# Nanobody design against a META domain-containing protein from Aliiroseovarius sp.

Target sequence: MKYSNNIVAVFFLPLALAACTPDESLTAFVPPGSTWTLIEMNGEPVRFDTTLTFPEPGRIEGQAVCNRYSAAQTAPYPWFDAEDFVATKMACDGLADEQAYFDTLASIAFSEVSGPSLALSGESGEELIFALQ

Starting nanobody, numbered sequentially along the chain: QVQLQESGGGLVQAGGSLRLSCAASGSTIGDYDMGWYRQAPGKEREFVATISIGGSTDYADSVKGRFTISRDNAKNTVYLQMNSLKPEDTAVYYCAVEKTNPKLNYVFPLYWGQGTQVTVSS

Backbone model:
């Protein structure tokens, strides 16, 4: 004669633990709320205004010559990969410089933060140098 | 080298319609994304509409639902149908050949036409 009182346990608790992921993106390696000004592109000093900011984990934003832009940047430091790019669509004087900046940004694969200096570089020698504002 | 010539601009009353044409020569537009931009007095030139090689379209929020971009590659021509025109649509309208950055999927103008004036009276 056997009698069994097996109770089915339901596992609904672990959902909260999956929401806490450490930020490994470049955002975690720059001062919170910092703004970075472009000073050099592909070995040449720039004469136009362009910024880069890190508003939250996995995101970049900025003001280029004519347009505001944003992208996803979830690659872990020291890697860099701008994805899901969006920008406003204004044409102003200096649009060619903005286009060169966006083309260079699209080629970036590496990042290096060193104090007030941020270097972004690509595998073919593309380079963006920013200074902390 | 591609050359672009806009036509179809003019004076129209608010609520009216105009159809702009952009005739291309020197190259086939079938190989390019194409766009319309406009410049009001004292303002920067702003995006209005784009149409990709494959026919996908995008519009500025201010013209969505009122303006339609289209292309006829056989005639080497791009069109902008403008309905329900408002005084704030008054501008010089420019056709442009566009370049896409494939990594960023971002579209920007490379070459401009001469422009055509659109004036919407109240």
């Amino acid at each position: 004669m056997k009698y069994s009182n097996n109770i089915v346990a339901v596992f609904f608790l672990p959902l909260a633990l999956a929401a806490c992921t450490p930020d490994e993106s470049l955002t975690a390696f720059v001062p919170p709320g910092s703004t970075w000004t472009l000073i050099e592109m592909n070995g040449e000093p720039v004469r136009f205004d362009t910024t880069l900011t890190f508003p939250e984990p996995g995101r970049i934003e900025g003001q280029a010559v004519c347009n505001r832009y944003s992208a996803a940047q979830t690659a872990p430091y020291p890697w860099f990969d701008a994805e899901d790019f969006v920008a406003t669509k204004m044409a102003c004087d200096g649009l060619a410089d903005e286009q060169a900046y966006f083309d260079t940004l699209a080629s970036i694969a590496f990042s290096e933060v060193s104090g007030p200096s941020l270097a972004l570089s690509g595998e073919s020698g593309e380079e963006l140098i920013f200074a902390l504002q | 080298q591609v050359q672009l010539q806009e036509s179809g601009g003019g004076l129209v009353q608010a609520g009216g319609s105009l159809r702009l044409s952009c005739a291309a020569s020197g190259s086939t537009i079938g190989d390019y994304d194409m766009g319309w931009y406009r410049q009001a007095p004292g303002k920067e030139r702003e995006f209005v509409a784009t149409i990709s090689i494959g026919g996908s379209t995008d519009y500025a929020d201010s013209v969505k639902g009122r303006f339609t971009i289209s292309r006829d590659n056989a005639k080497n021509t791009v069109y902008l149908q403008m309905n329900s025109l408002k005084p704030e649509d008054t501008a010089v309208y420019y056709c442009a050949v566009e370049k896409t950055n494939p990594k960023l999927n971002y579209v920007f103008p490379l070459y401009w036409g001469q422009g055509t004036q659109v004036t919407v009276s109240s």

Every structure and outcome here was computed, and none was measured.

## CDR3 along the target's helix and loops

Round 1 made two edits in the binder's CDR3, N to Q at position 101 and L to F at position 104, and gave a much stronger predicted binder. L104 had lain against target F85, F102 and A106. The phenylalanine kept these neighbours and reached A82 and L105, probably filling this hydrophobic patch more fully. Q101 rested against target D103, where N101 had formed a hydrogen bond. Binder Y106 also gained a hydrogen bond to the target's T88 backbone, and binder F108 met target F102. The edits could not be credited separately, and both entered the parent sequence.

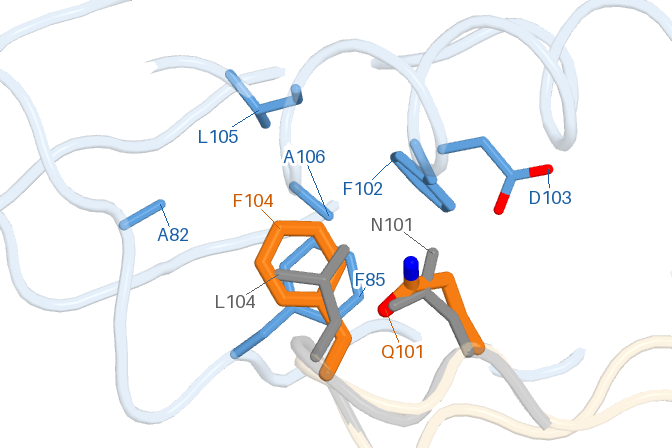
The edits at binder positions 101 and 104, with old side chains in gray, new ones in orange, and target residues including F85, F102 and D103 in blue. Only one of the repeated predictions is pictured each time, with dashes for its possible hydrogen bonds; the discussion ignores those that don't recur across predictions.

In round 2, predicted affinity after V to P at position 107 stood above that of the parent sequence. The valine had made no lasting contact, whereas the proline sat against target K89. Beside it, binder Y106 gained contact with K89 and a hydrogen bond to target N67, and binder F108 reached target E98. Proline restricts the backbone and may have held CDR3 in a suitable shape. The edit was kept.

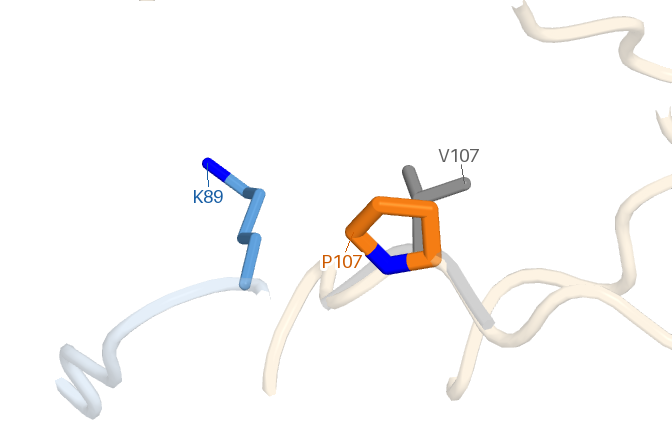
V to P at binder position 107, beside target K89.

Round 3 combined Q to N at position 101 with F to M at position 104, and predicted binding was severely impaired. The variant could not be placed reliably on the target, so there were no new contacts to compare. Losing the ring from the hydrophobic patch was a plausible cause, but this round could not separate the edits. Both were dropped.

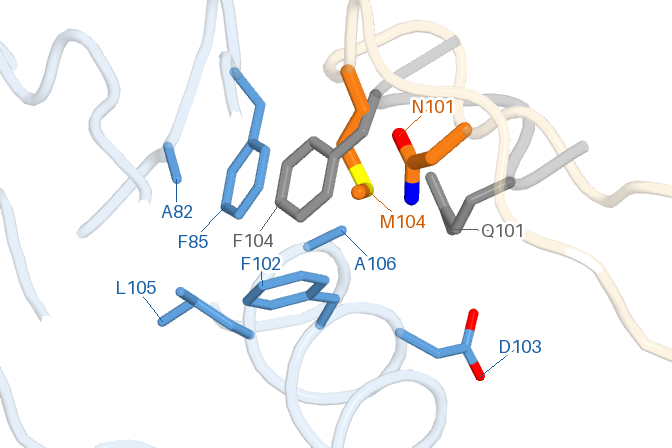
The edits at binder positions 101 and 104, with target F85, F102, D103 and A106.

Round 4 tried Y to L at position 106, and the prediction was improved binding. The tyrosine had touched target F85, A87, K89 and F102 and hydrogen-bonded to N67 and the T88 backbone. Leucine kept only K89 and F102. Binder F108 left target E98, while binder Q101 and the P109 backbone gained hydrogen bonds to target D103 and Q99, respectively. The smaller side chain may have let the loop settle better against the helix. L106 joined the parent sequence.

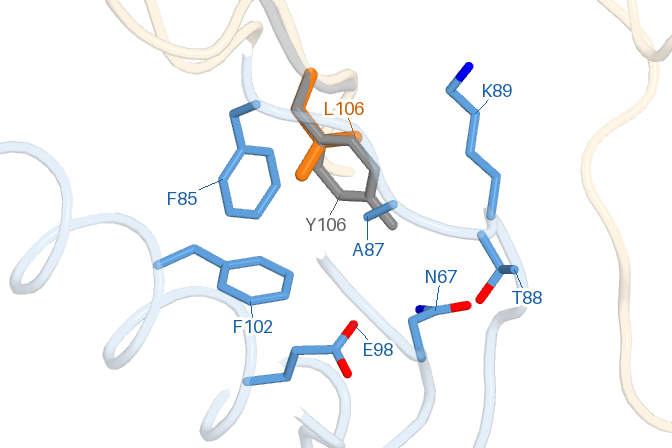
Y to L at binder position 106, among target N67, F85, T88, K89 and F102.

## The helix face at target Q99 and F102

With L replacing F at position 108 in round 5, the binder was predicted to underperform the parent sequence. F108 had spanned target Q99 and F102, but leucine met only Q99. The hydrogen bond from binder Q101 to target D103 disappeared, as did the contact of binder L106 with target K89. A short, branched side chain may have fitted this surface poorly, and F108 stayed.

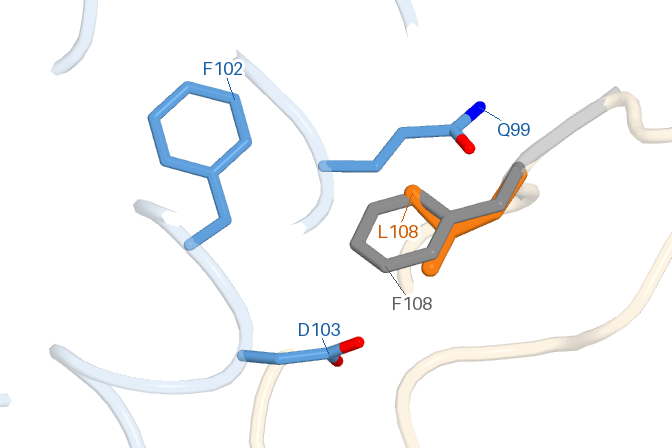
F to L at binder position 108, near target Q99, F102 and D103.

In round 6, taking on F to W at position 108 meant a predicted loss of binding. Tryptophan retained target Q99 and F102 and added E98, although binder L106 again left target K89. The wider contact brought no benefit, perhaps because the double ring was too bulky to sit comfortably there. The edit was set aside.

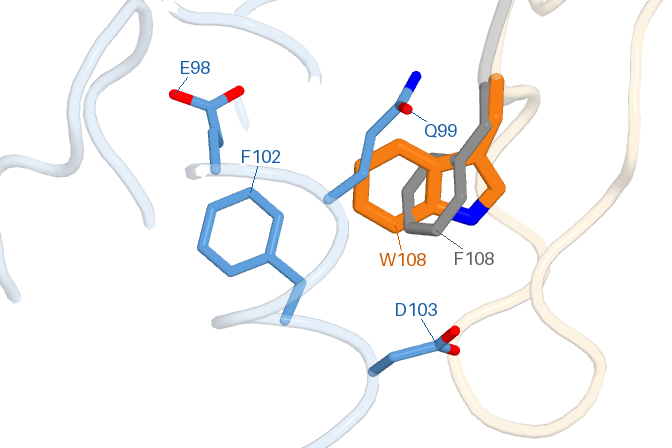
F to W at binder position 108, near target E98, Q99 and F102.

Round 7 changed F to P at position 108 and produced a far weaker predicted binder, with no dependable bound structure. The edit removed the ring that had covered target Q99 and F102. It also created three consecutive prolines, which probably constrained CDR3 too severely. It was not adopted.

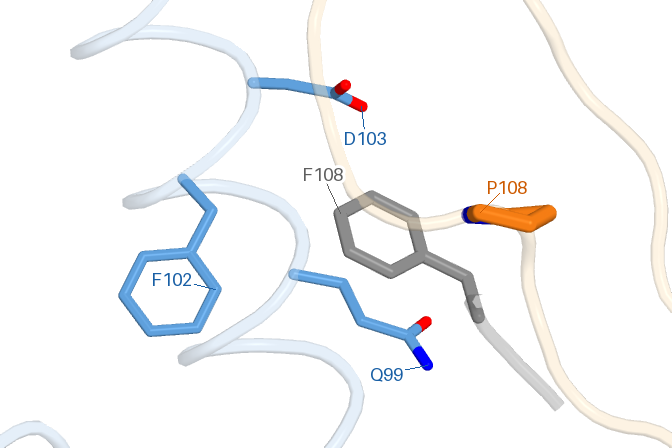
F to P at binder position 108, with the variant superimposed on the earlier design's pose near target Q99 and F102.

## The region around target F85 and A106

In round 8, predicted affinity after F to V at position 104 stood far below that of the parent sequence. Valine touched only target F85, giving up A82, F102, L105 and A106. Binder K103 shifted its hydrogen bond from the backbone of target A82 to that of A106, and binder L106 lost target K89. Valine was apparently too small to span the patch, and F104 remained.

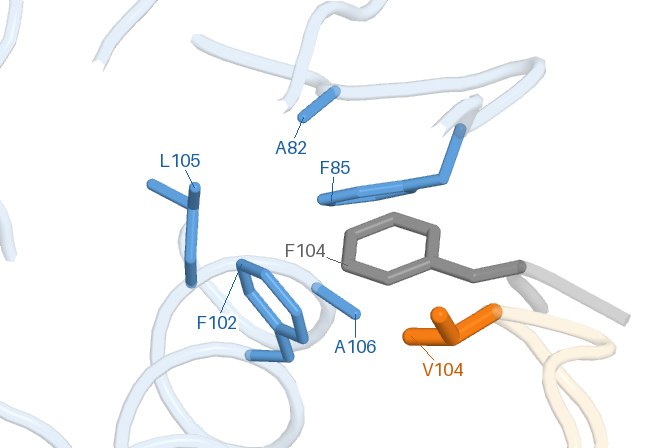
F to V at binder position 104, among target A82, F85, F102, L105 and A106.

Predicted binding under round 9's edit, K to I at position 103, was greatly impaired. The lysine had formed a salt bridge with target D81, hydrogen-bonded to the A82 backbone and leaned on A106. Isoleucine, unable to make either polar interaction, lay against target D103 and A106. Binder F104 also lost target A82 and L105, and binder Q101 lost its hydrogen bond to target D103. The lysine, which was retained, seemed both to supply a complementary charge and to help seat the neighbouring ring.

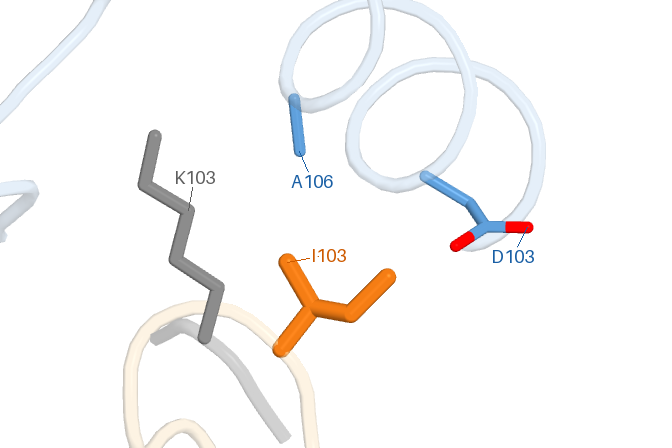
K to I at binder position 103, with the old binder superimposed on the new pose beside target D103 and A106.

Round 10 paired D to L at position 58, in CDR2, with F to L at position 104, and the prediction was poorer binding. Binder D58 had formed a salt bridge with target K89, which the uncharged leucine only grazed. L104 kept target F85, F102 and A106 but not A82 or L105, and binder K103 lost its hydrogen bond to the A82 backbone. Either edit could have been responsible, and neither was kept.

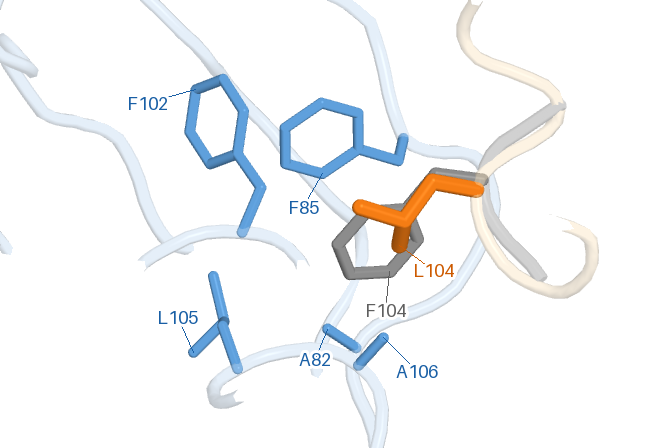
F to L at binder position 104, among target A82, F85, F102, L105 and A106.

With Y replacing F at position 104 in round 11, the binder roughly matched the parent sequence in the prediction. Tyrosine retained target F85 and A106 and hydrogen-bonded to the A106 backbone, but lost A82, F102 and L105. The preserved aromatic ring and the new bond may together have offset those losses. With no clear gain, F104 stayed.

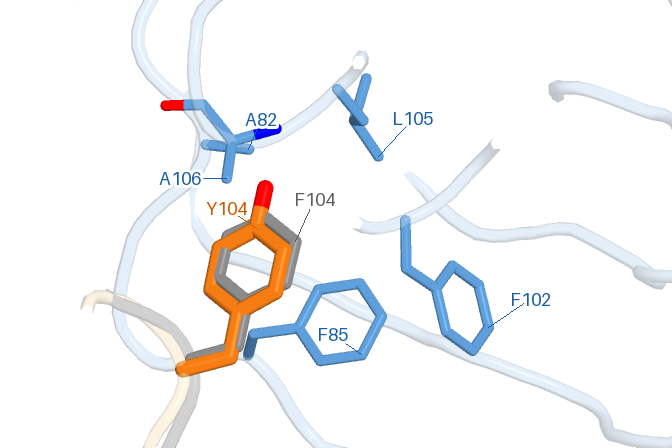
F to Y at binder position 104, near target F85, F102 and A106.

In round 12, taking on F to M at position 104 alone meant a large predicted loss of binding. Methionine reached target F85, F102 and A106 but missed A82 and L105, and a new hydrogen bond from binder K103 to the target's A106 backbone did not make up the difference. A flexible chain seemed a poor substitute for a flat ring here. The edit was discarded, and its cost suggested that it could account for much of round 3's result.

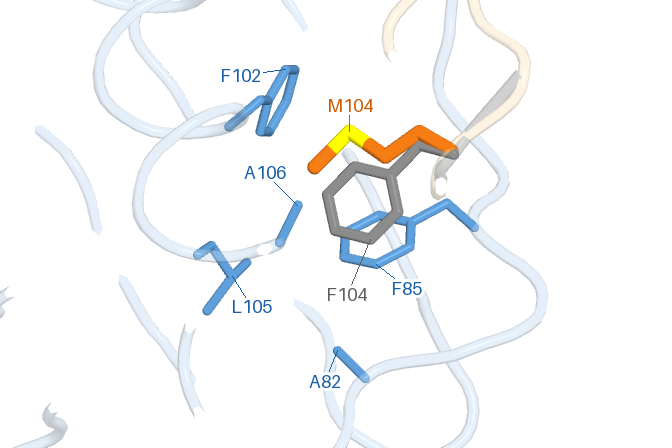
F to M at binder position 104, among target A82, F85, F102, L105 and A106.

## CDR3 from target L95 to A106

Round 13 joined F to Y at position 108 with P to W at position 109, yielding a much weaker predicted binder. Y108 kept target Q99 and traded F102 for D103, hydrogen-bonding to its side chain and backbone. W109 touched target L95 as the proline had, but lost the backbone hydrogen bond to Q99. In the framework, binder E46 left target M90, and binder F47 lost its backbone pairing with target K89. The added bulk may have shifted the whole binder, and both edits were rejected.

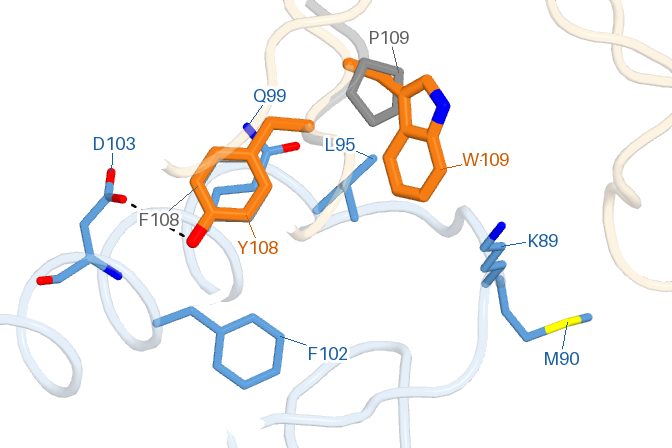
The edits at binder positions 108 and 109, with target K89, M90, L95, Q99 and D103.

In round 14, predicted affinity after P to L at position 109 stood far below that of the parent sequence. Leucine preserved both the contact with target L95 and the backbone hydrogen bond to Q99, so its own contacts did not explain the drop. Elsewhere, binder L106 moved from target K89 to F85, and binder W112 lost target A91. Proline may have mattered mainly for loop shape, and it was retained.

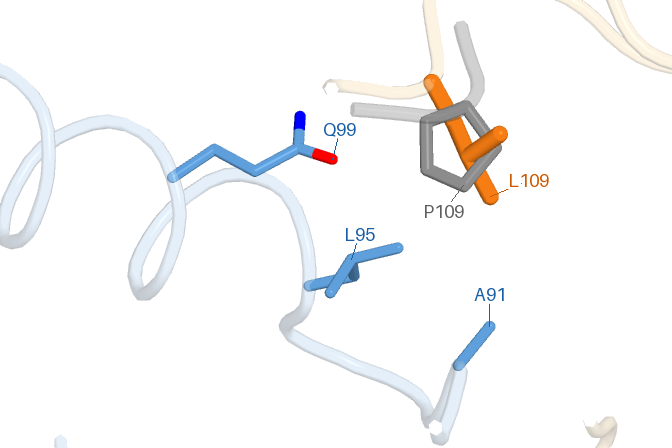
P to L at binder position 109, near target A91, L95 and Q99.

Predicted binding under round 15's edits, F to L at position 104 and F to A at position 108, was sharply impaired. L104 again missed target A82 and L105, while A108 lost F102 and scarcely reached Q99. New contacts, including binder Y37 with target A91, did not compensate. Removing both rings probably left too little nonpolar surface against the helix, though the share of each was unknown. Neither edit was carried forward.

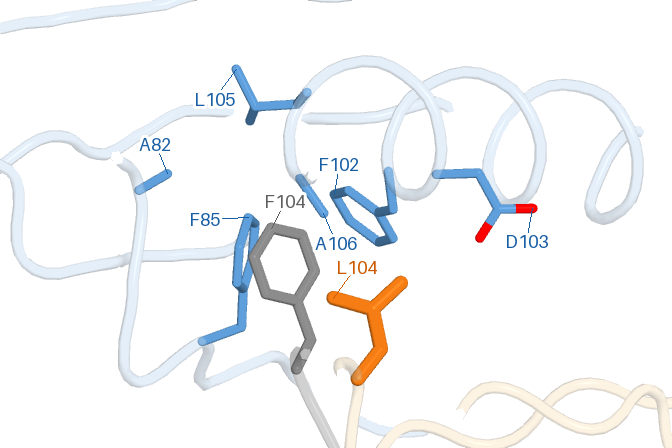
F to L at binder position 104, among target A82, F85, F102, L105 and A106.

Round 16 brought F to Q at position 108 and P to H at position 109, and the prediction was far poorer binding. Q108 kept target Q99 but lost F102. H109 preserved the proline's contacts with target L95 and Q99 and added another hydrogen bond to Q99, while binder L106 moved from target K89 to F85. Greater polarity, lost rigidity or both could have outweighed that bond. The parent sequence was unchanged.

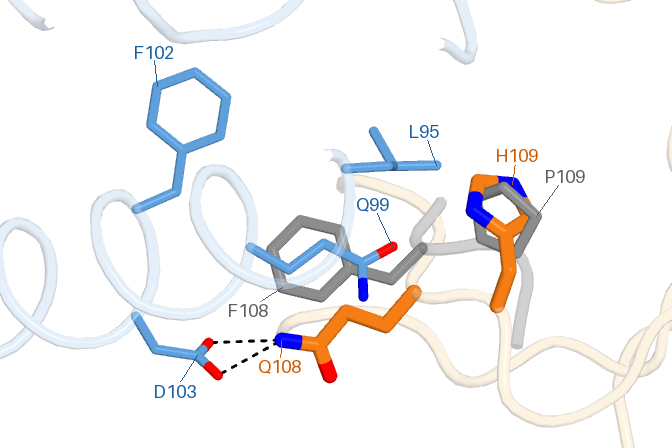
The edits at binder positions 108 and 109, near target L95, Q99 and F102.

With M replacing F at position 108 in round 17, the binder was predicted to roughly match the parent sequence. Methionine touched only target Q99, and the links from binder Q101 to target D103 and from binder L106 to target K89 were lost. Leucine had shown the same changes in round 5, so contacts could not explain the different outcomes. An unbranched chain may simply have adapted better. F108 was kept.

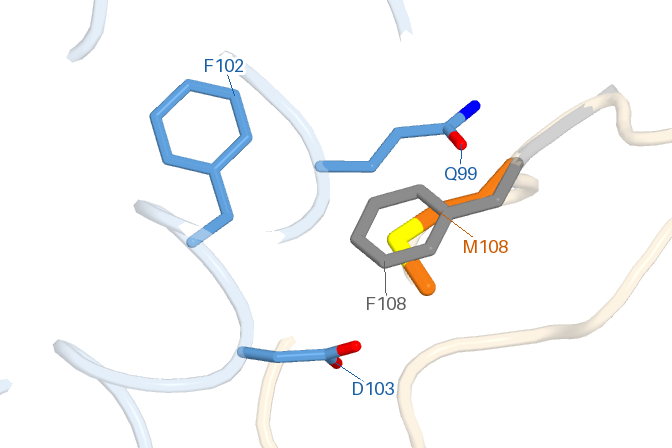
F to M at binder position 108, near target Q99, F102 and D103.

In round 18, taking on F to D at position 104 meant a severe predicted loss of binding, and no trustworthy complex emerged. Seating a short, charged side chain against target F85, F102 and L105 would probably have cost it its surrounding water with nothing in return. The edit was dropped.

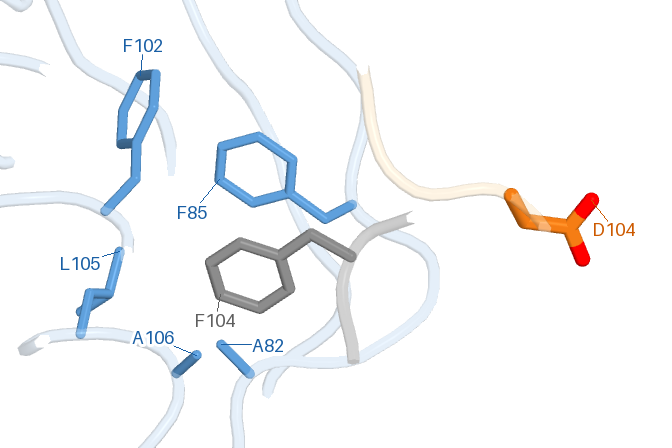
F to D at binder position 104, with the variant superimposed on the earlier design's pose near target F85, F102 and L105.

## The whole interface

The best design was the parent sequence from round 4, carrying Q101, F104, L106 and P107. It was predicted to bind far better than the starting nanobody, with a confidently modelled interface.

Final sequence: QVQLQESGGGLVQAGGSLRLSCAASGSTIGDYDMGWYRQAPGKEREFVATISIGGSTDYADSVKGRFTISRDNAKNTVYLQMNSLKPEDTAVYYCAVEKTQPKFNLPFPLYWGQGTQVTVSS

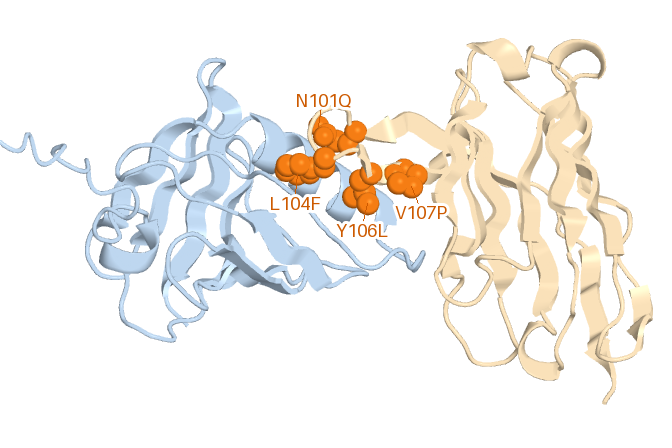
The final complex, with the target in pale blue, the binder in pale orange, and side chains that differ from the start as orange spheres.

The predictions favored an aromatic ring, F or Y, at binder position 104, facing the patch around target F85, F102 and A106. Along the helix, they favored F or M at binder position 108 against target Q99, and proline at 109 against target L95. Beside target K89, they preferred leucine to tyrosine at binder position 106 and proline to valine at 107.

Around this core, the predictions favored lysine at binder position 103, paired with target D81. The best model also held salt bridges from binder D58 to target K89 and from binder K99 to target D103, a hydrogen bond from binder Q101 to target D103, and backbone pairing of framework R45 and F47 with target A91 and K89. None of these was tested alone.

The predictions argued against V, M or D at binder position 104, against L, W or P at 108, and against replacing binder K103 or P109. Extra hydrogen bonds and wider contact were unreliable guides, and the target appeared to reward a well-shaped CDR3 with nonpolar side chains that fitted closely.